# Nanobody mutants against a Plagiorchiida UMP-CMP kinase

The target is UMP-CMP kinase from Plagiorchiida.

Target sequence: MKNGSIVPAKVTCGLLHQAMVDGFKHNGCTNYLIDGFPRNDDNRTCWEEEMNSKAAVRRVIVLDCPDDICVKRCMGRGLGRIDDNQETLQRRLRQFKEQCVPVIQFYEAKGLVSRIDASTSMEEMFVQLKKIVEEYRL

Starting nanobody, numbered sequentially along the chain: QVQLVESGGGLVQPRGSLRLSCAASGFTDDIIGTSWYRQAPGKEREMVSTILHFDGLTNYSDSVKGRFTISRDNAKNTVYLHMNSLKPEDTAVYYCNALSNYNNPWGQGTQVTVSS

The predicted pose of the binder on its target:
Amino acid sequence: MKNGSIVPAKVTCGLLHQAMVDGFKHNGCTNYLIDGFPRNDDNRTCWEEEMNSKAAVRRVIVLDCPDDICVKRCMGRGLGRIDDNQETLQRRLRQFKEQCVPVIQFYEAKGLVSRIDASTSMEEMFVQLKKIVEEYRL
Amino acid sequence: QVQLVESGGGLVQPRGSLRLSCAASGFTDDIIGTSWYRQAPGKEREMVSTILHFDGLTNYSDSVKGRFTISRDNAKNTVYLHMNSLKPEDTAVYYCNALSNYNNPWGQGTQVTVSS
Repeated sequence: MKNGSIVPAKVTCGLLHQAMVDGFKHNGCTNYLIDGFPRNDDNRTCWEEEMNSKAAVRRVIVLDCPDDICVKRCMGRGLGRIDDNQETLQRRLRQFKEQCVPVIQFYEAKGLVSRIDASTSMEEMFVQLKKIVEEYRL
Repeated sequence: QVQLVESGGGLVQPRGSLRLSCAASGFTDDIIGTSWYRQAPGKEREMVSTILHFDGLTNYSDSVKGRFTISRDNAKNTVYLHMNSLKPEDTAVYYCNALSNYNNPWGQGTQVTVSS
């Protein structure tokens, strides 16, 4: 397995901004869901610095799922990665969650966090998401 | 809080021109974009044009391209919709909408009527 992309946060912010500009130019789109970013406090700090005045963060949606359920779902998907054994996935998941804590705390202090119980089915998660979208008129 | 007030609507003859204004007050630094929408009787509200405040990029619906121009006067916190070559089909209530950190407030609307 490649170690994944090691991309500076500023480059990622620039790519996200360009994608938003392209969506606006081609479709008039002004509302976006961003998945997988920010994942740590460096990403969050960079976003706040680079995207100020360009985009407004309306909500941060946190998917709450116990580690064992997340690992079981990853193993059950059959994604075929060489390092996809249970112990490796558990370690990666803990590291990911630990890196997200300061991000979540930052937006929680601003009242911008909504949580979804991601231990539920995909259909139930979608219902929860729709409620959030409707509640905040996203 | 951001508040928006539209003005400039009225009765106009076909092929005429009008300028609509959307004046913003309150926390105007939180506005990242402004859109004009319109709603004709019995129809759904539709996007007309959007301007992004940071870089001035604009987008227009196909029905108004080449006839309408959106512009912004930053010093006055006002966004304009310059409407030229007006058609009876442009008759509607025109609303402005702000894209901001707090909410996306709407103005009260201004009536544009193009005589048939």

Nothing here is measured: all structures and effects on binding are model predictions.

## I32R+L52F+F54L

It seems that I32R+L52F+F54L, placed in the starting design (the first incumbent), is strongly unfavorable to predicted binding. In the incumbent, CDR1 Ile32 lies against the target's Ser53–Ala56 loop, while CDR2 Leu52 and Phe54 meet target Phe24 and Lys54, respectively. The mutant has no reliable docked position. Arginine may fit poorly beside the loop's lysine and alanines, but all three changes disturb existing packing.

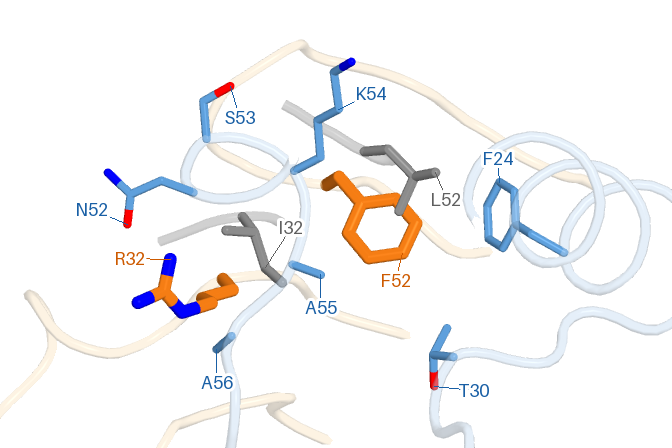
I32R and L52F near target Phe24 and Ser53–Ala56, with old side chains gray, new ones orange and target residues blue. Only one of the repeated predictions is pictured each time, with dashes for its possible hydrogen bonds; the text counts only contacts that most of the models share.

## T58E+N59Y

T58E+N59Y seems to diminish predicted affinity sharply. In the incumbent's CDR2, Thr58 only grazes target Phe24, whereas Asn59 hydrogen-bonds to the backbone of target Phe24 and Lys25 and rests against Phe24 and Gly28. The model cannot place the mutant with confidence. Replacing a compact amide with a bulky ring is the likelier cause, although Glu58 may contribute.

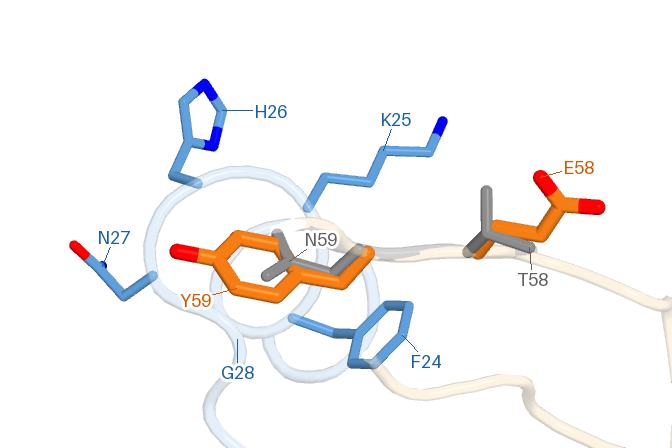
N59Y and T58E beside target residues Phe24 to Gly28.

## N59D+N101L

Carrying N59D+N101L, the modelled complex appears much less stable than the incumbent. No dependable binding mode emerges. Aspartate keeps the shape of binder Asn59, but its side chain cannot donate hydrogen bonds to the target backbone. Leucine also replaces CDR3 Asn101, which lies against target Ala56, so the two effects cannot be separated.

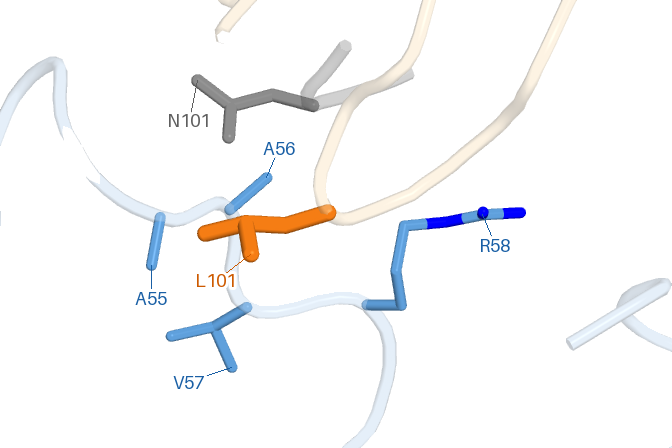
N101L, laid onto the earlier design's pose, near target Ala55, Ala56 and Arg58.

## G33Y+N101S

The G33Y+N101S substitutions enhance predicted affinity for the target. CDR1 Gly33 has no consistent partner, but Tyr33 reaches target Thr30. Binder Ser101 touches target Ala56 more lightly than asparagine does, and binder Leu99 switches from target Thr30 to Ala56. The ring may fill empty space while the smaller serine makes room for Leu99, though neither change is tested alone. This mutant becomes the incumbent.

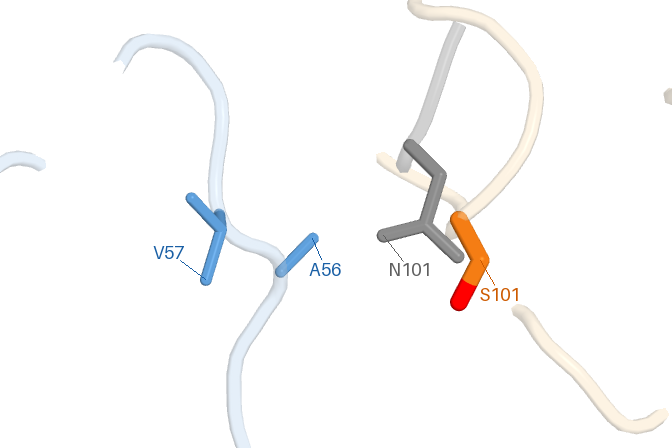
N101S beside target Ala56 and Val57.

## F54Y+S100D+S101K

It seems that F54Y+S100D+S101K, added to the incumbent, is favorable to predicted binding. Binder Tyr54 keeps the contact with target Lys54 and now meets target His17, with a hydrogen bond that phenylalanine's ring cannot offer. Binder Lys101 trades a faint touch on target Ala56 for a salt bridge with Glu48, despite coming near the target's positive Lys110.

Binder Asp100, like the serine it replaces, only brushes target Ala56, while binder Asp30 gains contact with target Ser53. The new polar pairings plausibly account for the gain, and all three changes are carried forward.

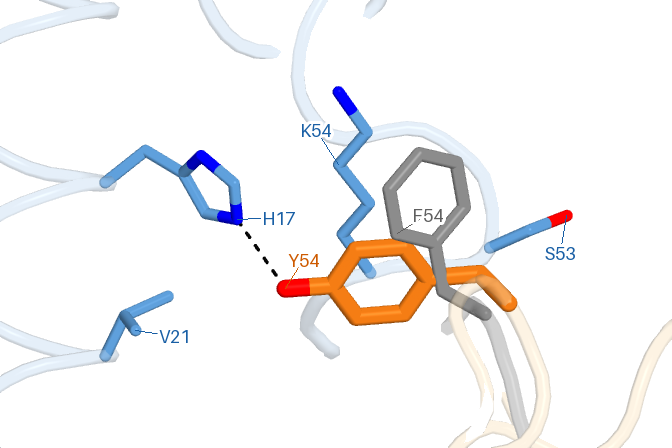
F54Y near target His17, Val21, Ser53 and Lys54.

## D30P+L57E+K101S

D30P+L57E+K101S seems to diminish predicted affinity. Binder Pro30 still lies against target Ser53 but lacks aspartate's hydrogen bond, and binder Ser101 gives up the salt bridge to target Glu48. CDR2 Glu57 retains leucine's contacts with target Phe24 and Lys25 and pairs with the lysine's charge. That pairing apparently fails to offset the combined costs.

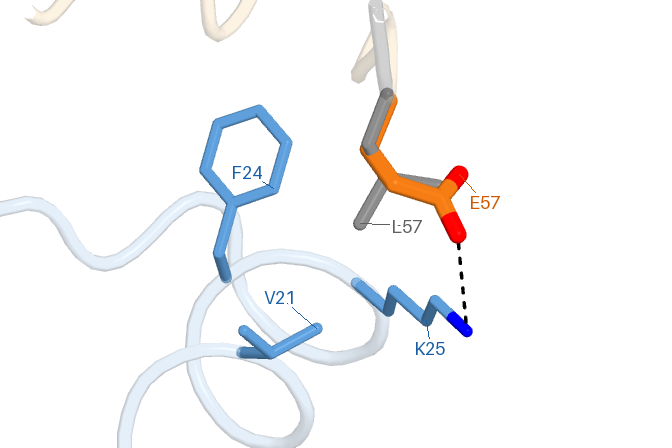
L57E beside target Val21, Phe24 and Lys25.

## L57E+K101S+N103G

Carrying L57E+K101S+N103G, the modelled complex appears far less stable than the incumbent. Again binder Glu57 pairs with target Lys25, and Ser101 forfeits the link to target Glu48. Binder Leu99 gains target Arg58, while Asp30 loses its packing against target Ser53. CDR3 position 103 has no persistent partner as either residue, so any effect of glycine is probably indirect, perhaps through loop flexibility.

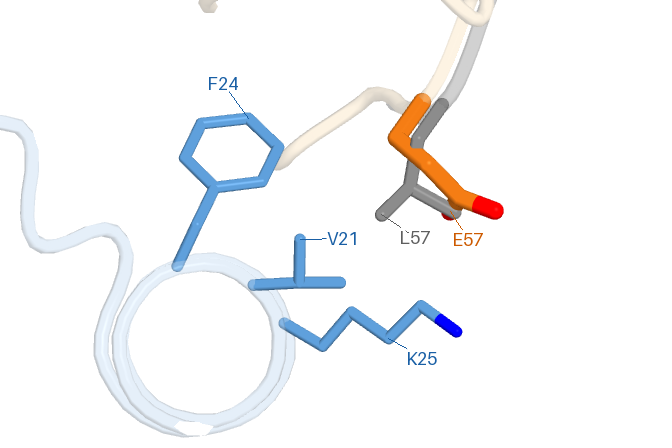
L57E with target Phe24, Lys25 and nearby Val21.

## Y54F+K101N+N104D

The Y54F+K101N+N104D substitutions greatly reduce predicted affinity. Binder Phe54 keeps both packing partners but loses the hydrogen bond to target His17. Binder Asn101 merely skims target Asn52, Ala55 and Ala56 instead of pairing with Glu48, and the packing of binder Asp30 on target Ser53 lapses. CDR3 Asp104 turns a marginal contact with target Arg58 into a salt bridge, apparently too little compensation.

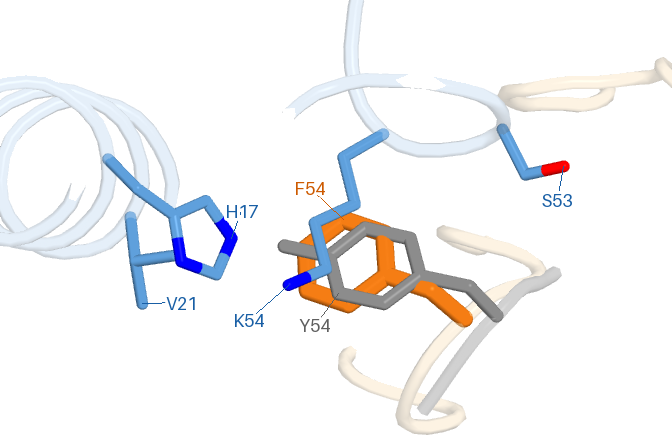
Y54F near target His17 and Lys54.

## I32E+Y54N+N59K

It seems that I32E+Y54N+N59K, introduced into the incumbent, is highly unfavorable to predicted binding. The mutant's placement is too uncertain to assign contacts. It puts a charge where binder Ile32 meets the target's Ser53–Ala56 loop, removes the ring that reaches target His17, and replaces the backbone-binding Asn59 with a long cation. Any of these could be responsible.

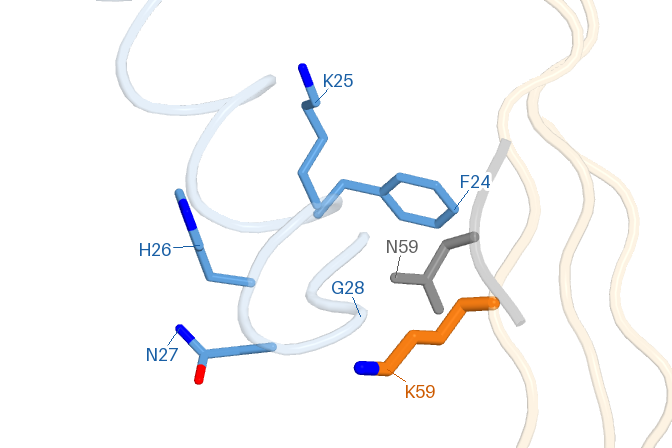
N59K beside target residues Phe24 to Gly28.

## Y33P+Y54F+N104E

Y33P+Y54F+N104E seems to diminish predicted affinity severely. Binder Pro33 does not hold target Thr30, and Phe54 keeps target Lys54 but leaves His17. Binder Asp30 and Ile32 no longer pack against target Ser53, and Lys101 exchanges target Glu48 for a hydrogen bond to Asn52. Binder Glu104 forms a salt bridge with target Arg58, but the losses elsewhere appear to dominate.

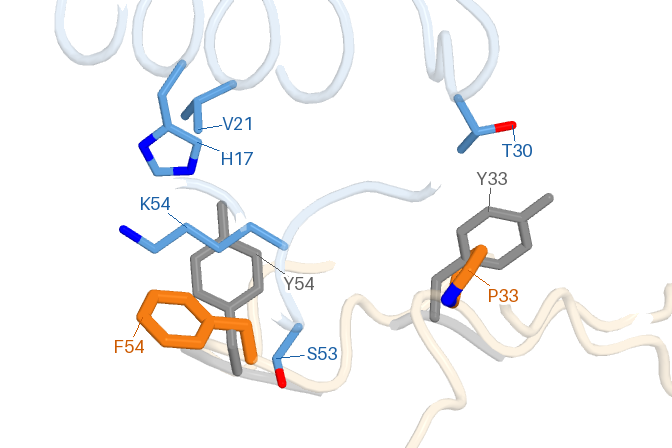
Y54F and Y33P near target His17, Thr30 and Lys54.

## L57E+N103G

Carrying L57E+N103G, the modelled complex appears less stable than the incumbent. Binder Glu57 lies against target Phe24 and Lys25 without a salt bridge, Gly103 remains off the interface, and Asp30 loses its packing on target Ser53. Binder Lys101 leaves target Glu48 and Lys110, hydrogen-bonding instead to the backbone of Asn52 and Ala55.

The loss is smaller than with L57E+K101S+N103G. In this background, then, lysine at binder position 101 is preferred to serine even without its salt bridge.

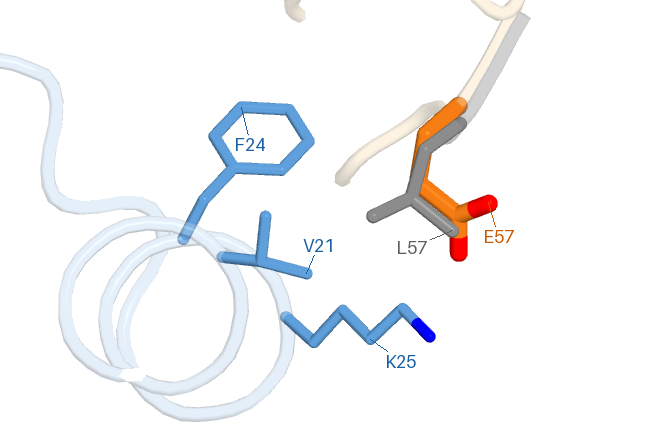
L57E next to target Val21, Phe24 and Lys25.

## L57E+N104D

The L57E+N104D substitutions reduce predicted affinity. Binder Glu57 adds nothing to leucine's contacts, while Asp104 forms a salt bridge with target Arg58. Meanwhile, binder Lys101 moves from target Glu48 to the Asn52 backbone, and binder Asp30 and Ile32 stop packing against target Ser53. Engaging Arg58 may compete with these contacts, although similar shifts occur without it.

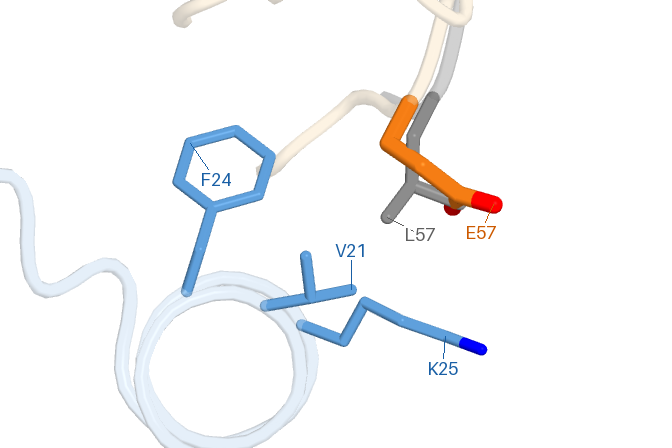
L57E against target Phe24 and Lys25.

## Y33M+Y54F

It seems that Y33M+Y54F, placed in the incumbent, is unfavorable to predicted binding. Binder Met33 preserves the contact with target Thr30, but Phe54 loses target His17 and keeps only Lys54. The salt bridge to target Glu48 and the CDR1 packing on target Ser53 also disappear. The Tyr54 hydroxyl may help position the nanobody, though methionine could share responsibility.

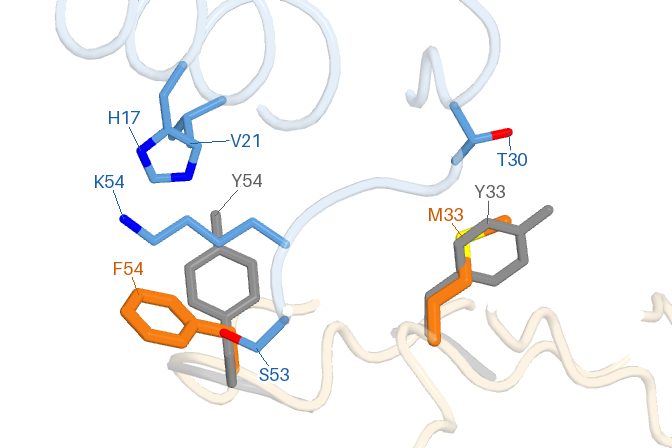
Y54F and Y33M with target His17, Thr30, Ser53 and Lys54.

## Y54D+L57E

Y54D+L57E seems to diminish predicted affinity. Binder Asp54 touches target Lys54 and Glu57 touches target Phe24 and Lys25, yet neither forms a salt bridge. Contact with target His17 is lost, as is binder Ile32's packing on target Ser53, while binder Lys101 adds a hydrogen bond to target Asn52. The lysines' hydrocarbon stems may suit a ring and a leucine better than these acids.

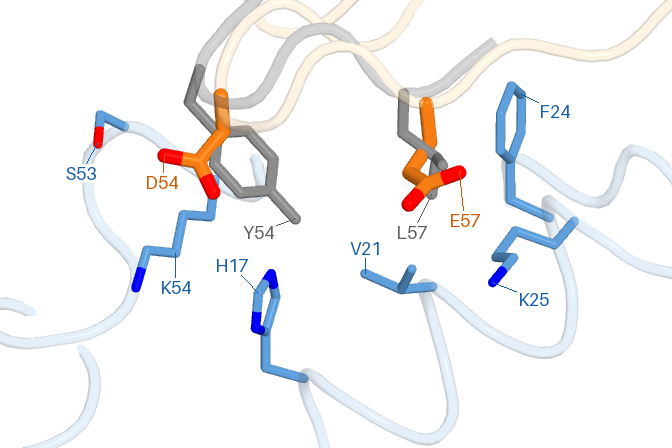
Y54D and L57E near target His17, Phe24, Lys25 and Lys54.

## L57A+D100K

Carrying L57A+D100K, the modelled complex appears much less stable than the incumbent. Binder Ala57 still meets target Phe24 but falls short of Lys25, and Lys100 only grazes target Ala56. Binder Lys101 moves away from target Lys110 and gains a hydrogen bond to Asn52, while binder Asp30 loses its packing on target Ser53. Reduced packing and added positive charge near a lysine-rich surface may both contribute.

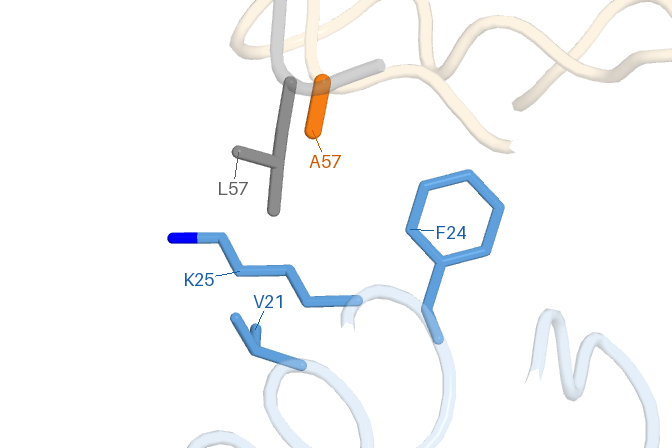
L57A beside target Val21, Phe24 and Lys25.

## Y33R+L57A+D100P

The Y33R+L57A+D100P substitutions markedly reduce predicted affinity. Binder Arg33 scarcely reaches target Thr30, and Ala57 again misses target Lys25. Binder Asp30 and Ile32 lose packing on target Ser53 and Ala56, respectively. Pro100 remains peripheral but may reshape CDR3, where Leu99 gains target Arg58 and Lys101 leaves target Lys110. Thinner packing across CDR1 and CDR2 is a plausible cause.

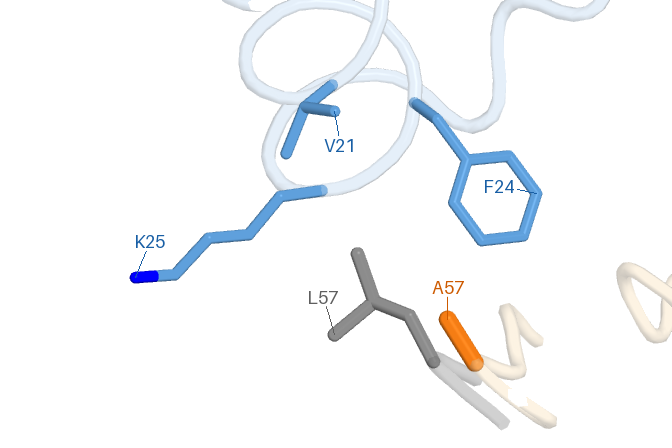
L57A near target Phe24 and Lys25.

## L52V+T58S+D100E

It seems that L52V+T58S+D100E, introduced into the incumbent, is strongly unfavorable to predicted binding. Binder Val52 still packs against target Phe24, and Ser58 and Glu100 keep their faint contacts with target Phe24 and Ala56. Binder Tyr102 gains target Lys110 as Lys101 withdraws from it, and binder Asp30 loses its packing on target Ser53. These modest differences do not explain so large a loss.

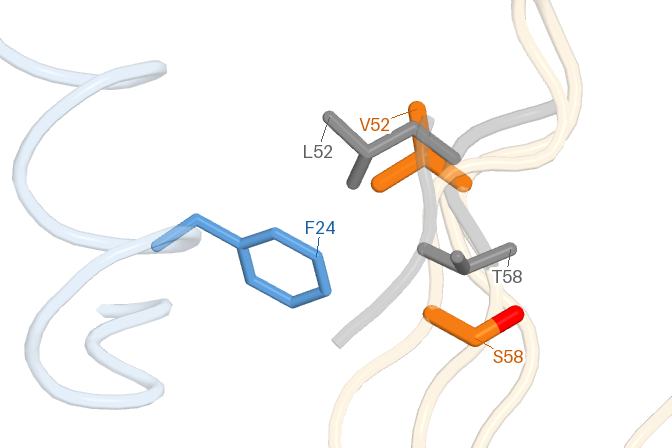
L52V and T58S beside target Phe24.

## N59D+D100G

N59D+D100G seems to diminish predicted affinity drastically. The model finds no convincing arrangement of the complex. Binder position 100 only brushes target Ala56 in the incumbent, although glycine could loosen CDR3. Loss of the Asn59 amide is the stronger suspect, since every mutant that replaces it lacks a reliable pose, albeit always alongside other changes.

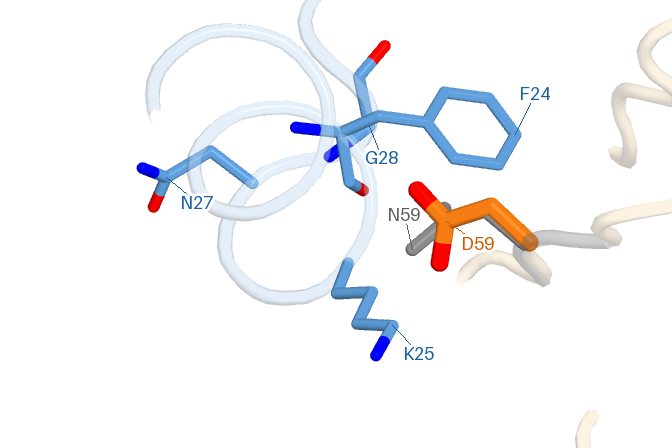
N59D, laid onto the earlier design's pose, near target Phe24, Lys25, Asn27 and Gly28.

## What the target wants from a binder

The best design is the incumbent established by F54Y+S100D+S101K, which differs from the start by G33Y+F54Y+S100D+N101K. It is predicted to bind far better than the start, and its modelled interface carries moderate confidence.

Final sequence: QVQLVESGGGLVQPRGSLRLSCAASGFTDDIIYTSWYRQAPGKEREMVSTILHYDGLTNYSDSVKGRFTISRDNAKNTVYLHMNSLKPEDTAVYYCNALDKYNNPWGQGTQVTVSS

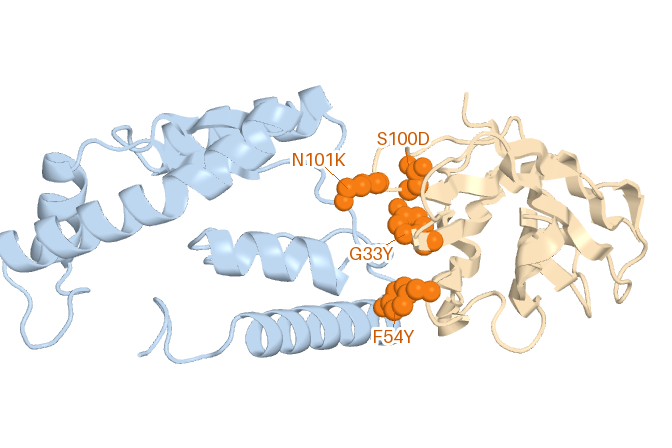
The final complex, with the target pale blue, the binder pale orange and the side chains that differ from the start as orange spheres.

Because every mutant combines changes, preferences at single positions are inferences. Around the target's helical Phe24 and Lys25, the predictions favor binder Thr50, hydrophobic leucines at 52 and 57, and above all the small amide of Asn59 against the backbone. Binder position 54 suits tyrosine, whose ring meets target Lys54 and whose hydroxyl can reach His17.

Along the target's loops, they favor binder Asp30 as a hydrogen-bond partner for Ser53, nonpolar Ile32 against Ser53–Ala56, bulky Tyr33 on Thr30 and Leu99 on Ala56. Binder position 101 suits lysine, which can pair with target Glu48. Binder Asp100 makes little contact, yet no mutant replacing it improves on the incumbent.

The predictions argue against replacing binder Asn59, placing a charge at 32, shortening either CDR2 leucine or removing the Tyr54 hydroxyl. Acids at binder positions 57 and 104 can form salt bridges with target Lys25 and Arg58, but every mutant carrying one is predicted to bind less well than the incumbent.